The target is a bacterial protein of the YcgN family of cysteine cluster proteins. The site addressed here combines a strand, its neighboring loops and a largely hydrophobic helical face. All structures and binding outcomes described below come from computation, not measurement.

Target sequence: MSTPDRFWETQLLSSLTRSQWEALCDGCGRCCLYKFQDADTGEIIYTRVACKALDLDTCRCLCYDRRTELHPDCIRLDPKDTKSLAWLPLDCAYRCLHERRPLPEWHPLITGTSASVHTAGKSIRDSAVSVSSVPVDALETVIASFLYTILPTSEQDS

Starting binder, a 64-residue miniprotein: PHIYTRKEIDEIMKKMEKYLEENKDSKLAKRLRKLYEIAKKEYEEKGVIEAIILLLAVFYEYIQ

In silico complex, binder last:
Amino acid sequence: MSTPDRFWETQLLSSLTRSQWEALCDGCGRCCLYKFQDADTGEIIYTRVACKALDLDTCRCLCYDRRTELHPDCIRLDPKDTKSLAWLPLDCAYRCLHERRPLPEWHPLITGTSASVHTAGKSIRDSAVSVSSVPVDALETVIASFLYTILPTSEQDS
Amino acid sequence: PHIYTRKEIDEIMKKMEKYLEENKDSKLAKRLRKLYEIAKKEYEEKGVIEAIILLLAVFYEYIQ
Repeated sequence: MSTPDRFWETQLLSSLTRSQWEALCDGCGRCCLYKFQDADTGEIIYTRVACKALDLDTCRCLCYDRRTELHPDCIRLDPKDTKSLAWLPLDCAYRCLHERRPLPEWHPLITGTSASVHTAGKSIRDSAVSVSSVPVDALETVIASFLYTILPTSEQDS
Repeated sequence: PHIYTRKEIDEIMKKMEKYLEENKDSKLAKRLRKLYEIAKKEYEEKGVIEAIILLLAVFYEYIQ
């Protein structure tokens, strides 16, 4: 009798093969966002600004295999360094496994399609702005948009 | 991508200010100065970090 290999339910992060590790990523792109850490609370605030190497359509790093070589400051997930996992979003698959929580129901390993992370609204596909694709004219528009959403225009019931 | 602290934002802002002054006659720097002053004001007065982070990331990666 054969059963599907649901390695995310039976294995620790430290025991995953590279193939299993790569399959665990939901493709959300959130780890490639620029972040701010509050020095007093340690809280991590995610911005809508994406690393220049992130492809916003696929939500995949364009230089993934060489990312630490090409971008030494890139945050690397290491199964042996569990402290780095605490900055991940709560529903990130690597954090879910680390904390022994089930994968979200929208995860591609659960749904069978990579599209589900996007349709569930969990990816950065429609919200992030890439450092690589913002000429000066676009910077003006994006900055205005960022400031507008922090100081929203009052919209009454109309 | 990088996790910025307030100290790191302030350090890169100093570098950007130096660049903007050294290149004040260029079209690029004149436009960047306007955006920088807006983002800086929101950052210093209201703690808004997203706009200044975008501008500094573009500066760090492409302009410096």

The binder's N-terminal loop pairs with the strand carrying target K35 and Q37. Its first helix touches target F36, its second lies along the target helix from V136 to L147, and its third spans target Y34, R48, K52 and F146. Each round alters the working design, the best binder so far, and is compared with it.

Round 1 combines E50L/Y62W in the third helix. Binder E50 forms a salt bridge with target R48, hydrogen-bonds to its backbone and rests against target T47 and F146, while binder Y62 lies on target V131 and S132. The pair is predicted to be severely damaging, and no reliable binding pose emerges. Leucine cannot make the polar bonds of glutamate, a plausible cause, though the bulky tryptophan may contribute.

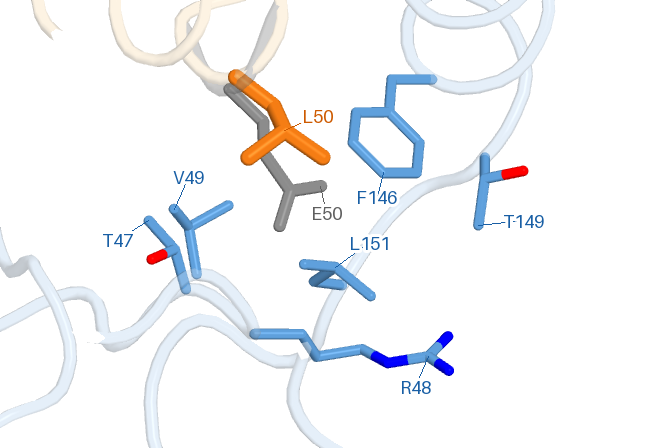
E50L beside target T47, R48 and F146, with the old side chain in gray, the new one in orange and target residues in blue. Here and below, any dashes link polar atoms that lie close in one sampled model; the text goes by what most predictions agree on, which may be fewer bonds.

Round 2 makes L28I in the second helix, where the leucine touches target V136. Predicted affinity is essentially unchanged, and the substitution is not kept. Isoleucine meets the same valine, suggesting that either aliphatic shape serves here.

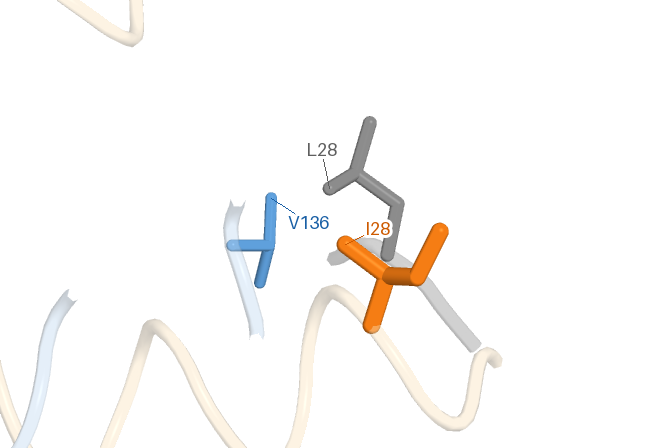
L28I next to target V136.

In round 3, P1W/Y62L alters both ends of the binder. P1 sits against target C32 and C51, and Y62 against target V131 and S132. The variant comes out behind in the prediction. Tryptophan moves to target C31, K35, I75, W87 and L88, binder I3 loses target I75, and L62 finds no lasting partner. The large ring may displace its neighbor, but its effect cannot be separated from that of the leucine.

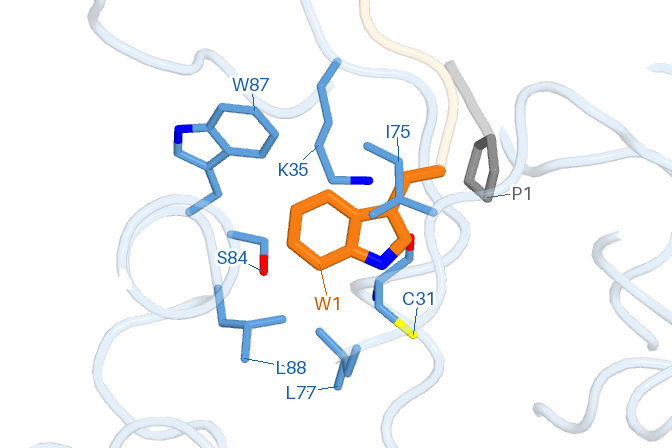
P1W among target C31, K35, I75, W87 and L88.

Round 4 introduces R31A, shortening a second-helix residue that forms a salt bridge with target D137. The change is predicted to be tolerated, without a gain, so arginine stays. Alanine touches target E140, and contacts along this helix rearrange, with binder L35 trading target L139 for A144 and L147. The salt bridge appears dispensable.

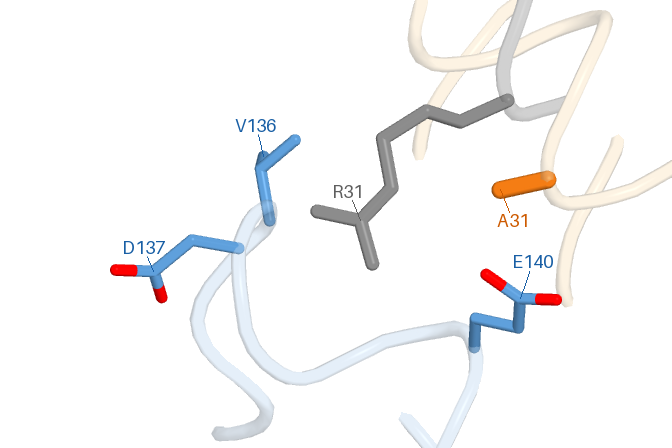
R31A with target V136, D137 and E140.

Round 5 pairs E42D/Y60F. Binder E42, in the second helix, leans on target L147, and Y60, in the third, only grazes target D73. The calculation disfavors the pair. Aspartate still reaches target L147, while phenylalanine, lacking the hydroxyl, has no persistent contact. These small differences do not clearly explain the decline.

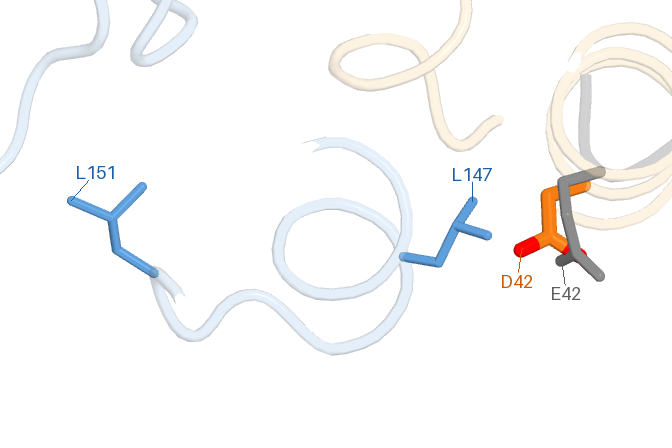
E42D near target L147 and L151.

Round 6 tests I3E/I53T. Binder I3 lies against target K35, Q37 and I75, and I53, in the third helix, covers target Y34 and T47. Predicted affinity falls sharply, leaving no dependable model of the complex. Both substitutions put polar groups where hydrocarbon met the target, so either or both could be responsible.

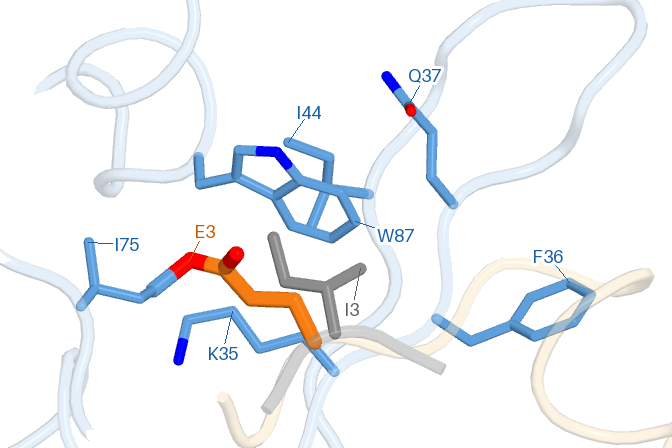
I3E with target K35, Q37 and I75.

Round 7 makes E50R alone, reversing the charge of the binder residue paired with target R48. The calculation strongly disfavors it and cannot place the binder with confidence. Arginine would face another positive charge and could not accept a hydrogen bond as glutamate does. This single change suggests that the pose depends on E50.

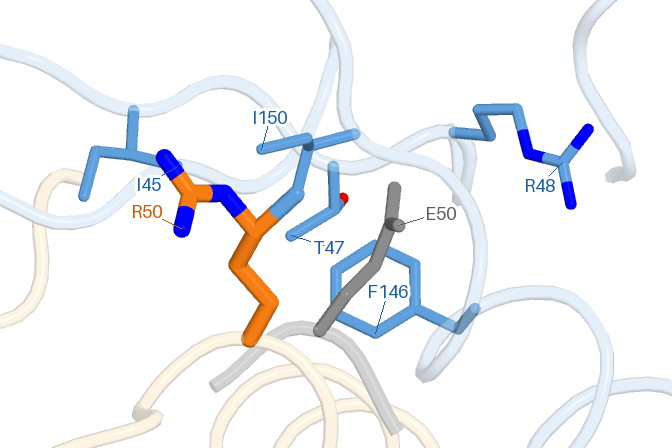
E50R beside target T47, R48 and F146.

In round 8, E42D/E50I replaces the glutamate on target L147 and the one bonded to target R48. This design comes out far behind in the prediction, without a trustworthy pose. Binder D42 was compatible with a defined complex in round 5, so suspicion falls mainly on isoleucine, which offers target R48 neither a charge nor a side-chain hydrogen bond.

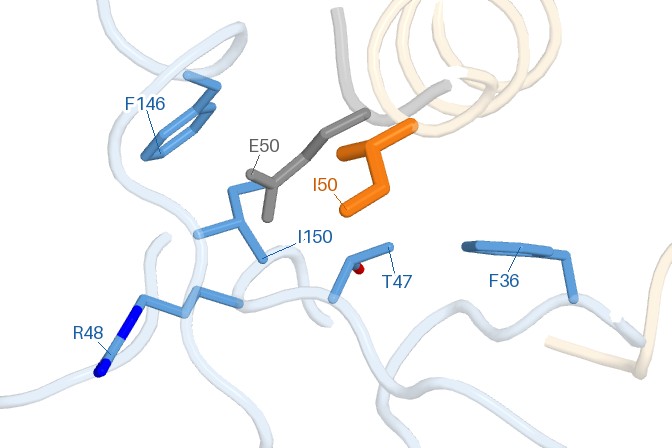
E50I with target T47, R48, F146 and I150.

Round 9 brings I3N/L28M, changing the binder's contacts with target K35, Q37 and I75 in the first case and target V136 in the second. Predicted affinity falls. Asparagine touches target I75 and W87 but leaves the strand residues, methionine keeps target V136, and binder R31 loses its salt bridge. Weaker packing at position 3 would fit round 6 as well, although neither round isolates it.

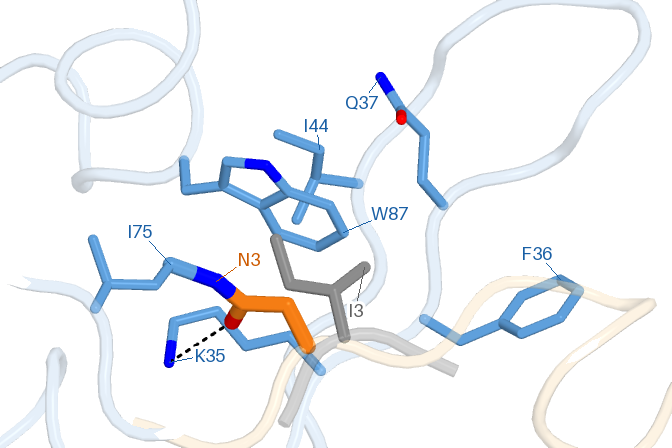
I3N among target K35, Q37, I75 and W87.

Round 10 makes Y62E, exchanging the ring on target V131 and S132 for an acid. The prediction puts it level with the working design, which is retained. Glutamate merely brushes target V136, so the tyrosine's packing seems to contribute little.

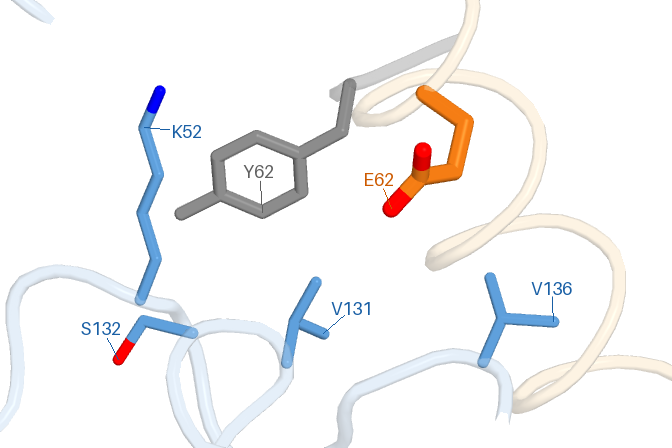
Y62E near target V131, S132 and V136.

Round 11 combines I3W/E50H, placing rings where the binder meets target K35, Q37 and I75 and where it pairs with target R48. The combination is predicted to be highly damaging, and the binder's placement becomes uncertain. Histidine lacks the negative charge, which may be explanation enough, though tryptophan could also crowd the strand.

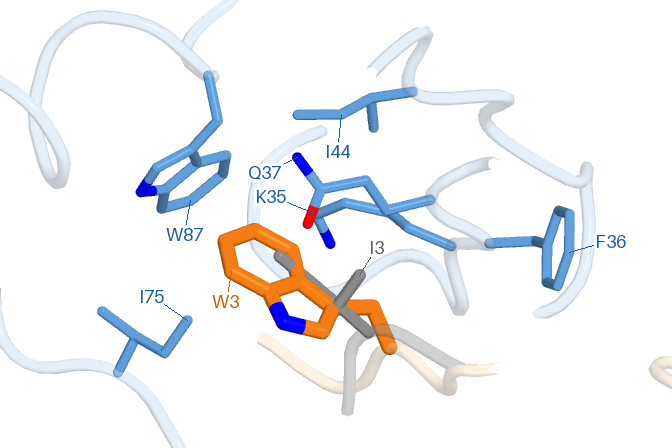
I3W with target K35, Q37, I75 and W87.

In round 12, E50W replaces the glutamate that lies against target T47, R48 and F146. Predicted affinity drops steeply, and again no credible pose is found. A large aromatic surface apparently cannot make up for the lost polar bonds. Hydrophobic, basic and aromatic replacements here all share the absence of a carboxylate.

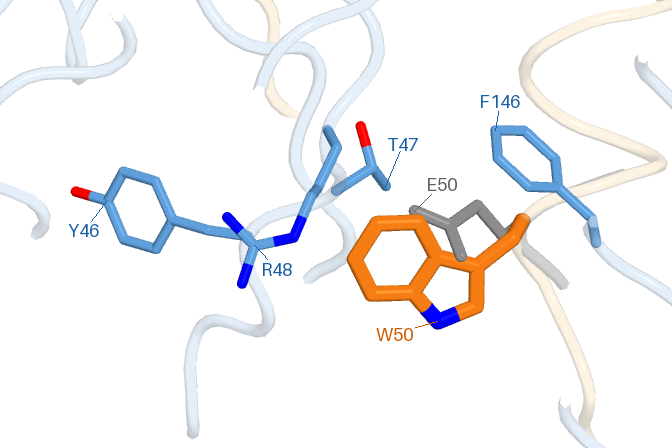
E50W beside target Y46, T47, R48 and F146.

Round 13 introduces K46W/I53M. Binder K46, in the second helix, has no regular partner on the target, whereas I53 touches target Y34 and T47. The pair is predicted to be tolerated but offers no advantage, and it is set aside. Tryptophan also stays clear of the target, and methionine keeps target Y34 while losing T47. Hydrophobic cover of the tyrosine may be sufficient at position 53.

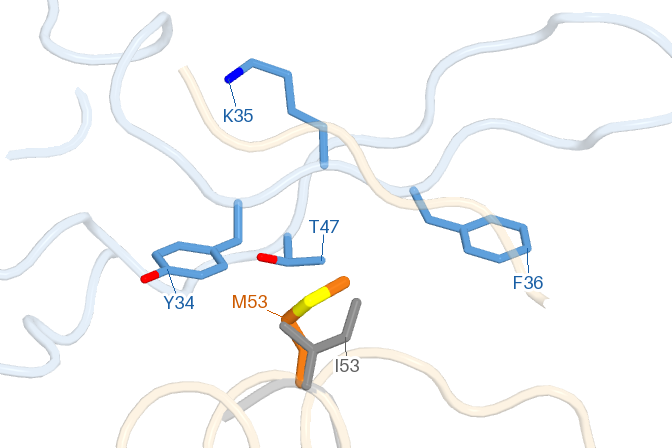
I53M with target Y34, F36 and T47.

Round 14 makes H2P in the N-terminal loop, where the histidine's backbone hydrogen-bonds to that of target K35. The substitution is predicted to be advantageous and enters the working design. Proline rests against target D73, and the backbone bond is no longer seen. Its ring restricts the chain and may hold the loop in a shape suited to the site, although the contacts alone do not establish this.

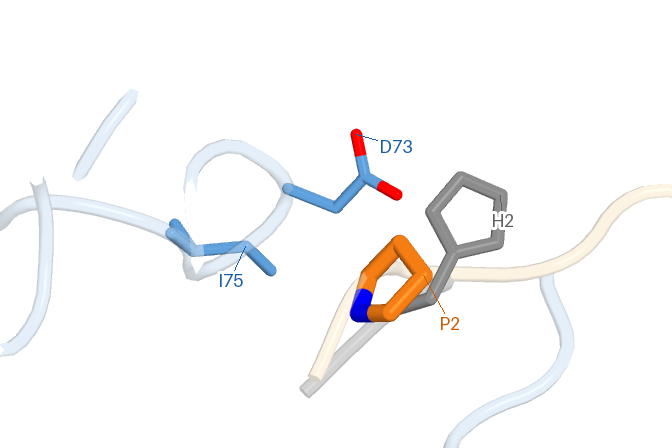
H2P next to target D73 and I75.

Round 15 tests Y4Q/I9Y. Binder Y4 packs against target Y34 and makes backbone hydrogen bonds with target K35 and Q37, while I9, in the first helix, touches target F36. The pair is heavily disfavored by the calculation, which yields no convincing pose. Glutamine could keep the backbone bonds but not the aromatic packing, and tyrosine may be too large at position 9. Their effects remain unseparated.

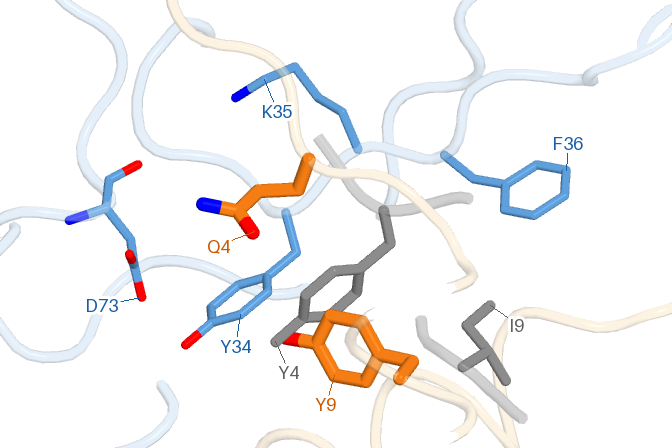
Y4Q/I9Y, with the variant laid onto the earlier design's pose, near target Y34, K35, F36 and D73.

In round 16, A51S adds a hydroxyl to a third-helix residue that now sits against target I143 and L147. The variant comes out behind in the prediction. Serine keeps only target I143, and nearby binder V48 loses target I150. A polar group is probably ill suited to this hydrophobic face, and serine also favors a helix less than alanine does.

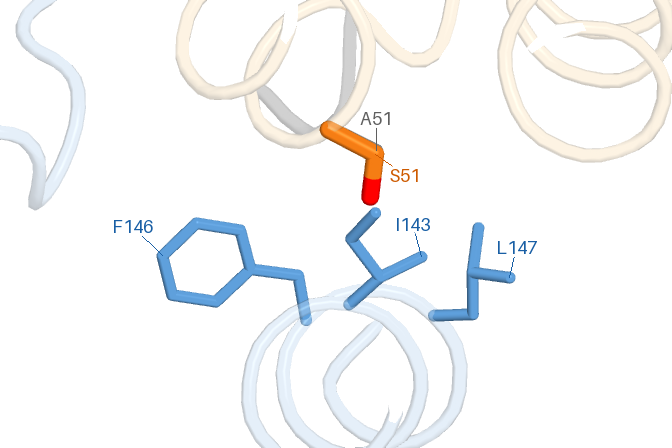
A51S against target I143, F146 and L147.

Round 17 combines P1S/Y62R. In the working design, P1 touches target C32, L33, Y34 and C51, and Y62 lies on target V131 and S132. Predicted affinity rises, and both substitutions are carried forward. Serine hydrogen-bonds to target K35 and to the backbone of target C31 and L33, while arginine bonds to the backbone of target V131 and V134. Binder P2 gains a backbone bond with target K35, though binder L28 loses target V136 and binder R31 loses its salt bridge. Both new residues can donate hydrogen bonds to loop carbonyls, a likely source of the gain, but neither can be credited alone.

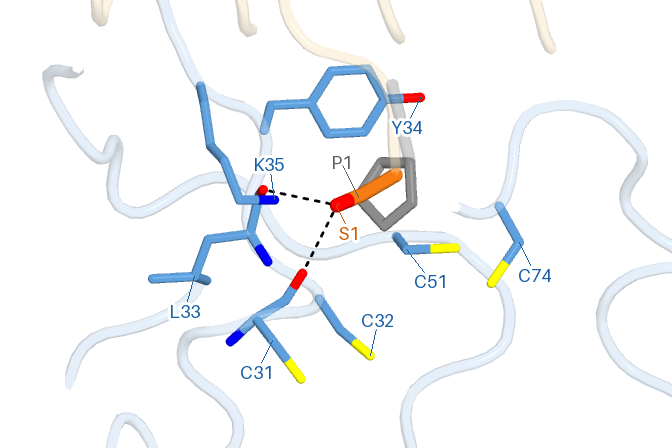
P1S among target C31, C32, L33 and K35.

Round 18 makes V48M/L54I. Binder V48, in the loop before the third helix, touches target I150, and L54 nestles among target V49, L139, V142 and F146. The prediction places this variant far behind. Methionine shifts to target L147, and isoleucine exchanges target L139 for V131 while keeping the other partners. Branching nearer the backbone may fit the hydrophobic pocket less well, but the methionine could matter too, and these modest shifts hardly explain so large a decline.

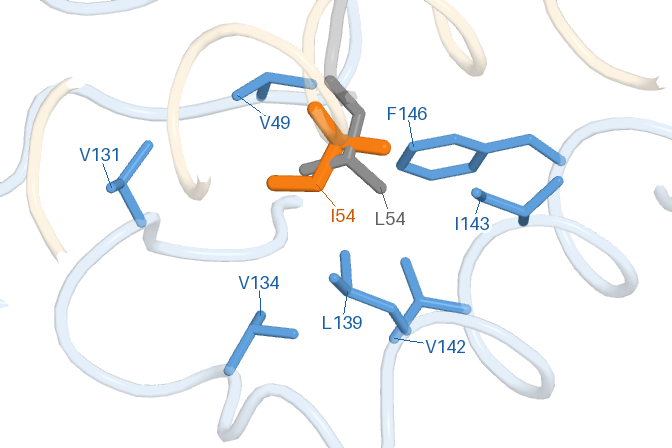
L54I amid target V49, V131, L139, V142 and F146.

Round 19 introduces L32K/R62I. Binder L32, in the second helix, makes only glancing contact with target L139, and R62 bonds to the backbone of target V131 and V134. The pair is predicted to be very damaging. Neither new residue holds a contact with the target, and binder E50 loses both its salt bridge and its hydrogen bond with target R48. Isoleucine cannot replace the arginine's bonds, and lysine may disturb the packing of the binder's helices. Either could underlie the disruption at E50.

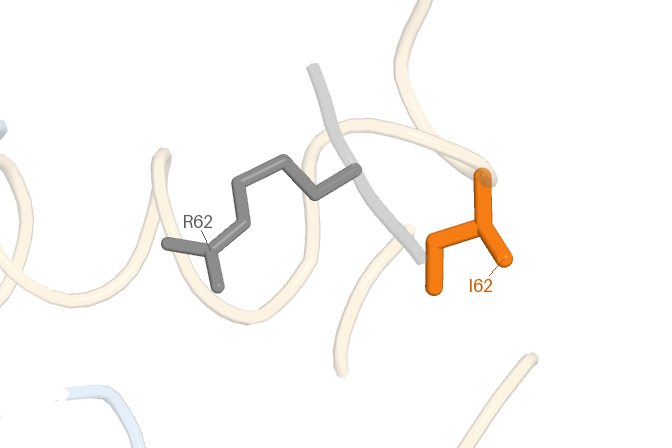
R62I, with the old binder laid onto the new pose and no target residue close enough to be drawn.

The best design overall is that of round 17, carrying P1S/H2P/Y62R. It comes out far ahead of the starting binder in the prediction, and its interface is modelled with confidence.

Final binder: SPIYTRKEIDEIMKKMEKYLEENKDSKLAKRLRKLYEIAKKEYEEKGVIEAIILLLAVFYERIQ

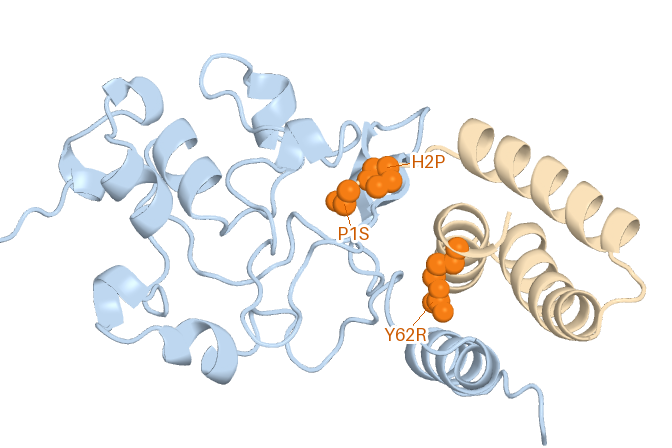
The whole final complex, with the target in pale blue, the binder in pale orange and the side chains that differ from the start as orange spheres.

The predictions favor, above all, glutamate at binder position 50, paired with the charge and backbone of target R48. Every variant replacing it loses a reliable pose. Around it they favor a closely fitted hydrophobic surface, with alanine at 51 against target I143, isoleucine or methionine at 53 over target Y34 and, on evidence from paired substitutions, valine at 48 and leucine at 54 against the target helix.

Along the target strand, the predictions favor proline at binder position 2, with paired changes also supporting isoleucine at 3, tyrosine at 4 and isoleucine at 9. At the two ends, serine at 1 and arginine at 62 are favored together, offering hydrogen bonds to the backbone of the target's loops. Binder positions 28, 31 and 46 appear more permissive. The changes to avoid are removal of the acid at 50, a hydroxyl at 51 and, less certainly, polar residues at 3 or hydrophobic ones in place of the arginine at 62.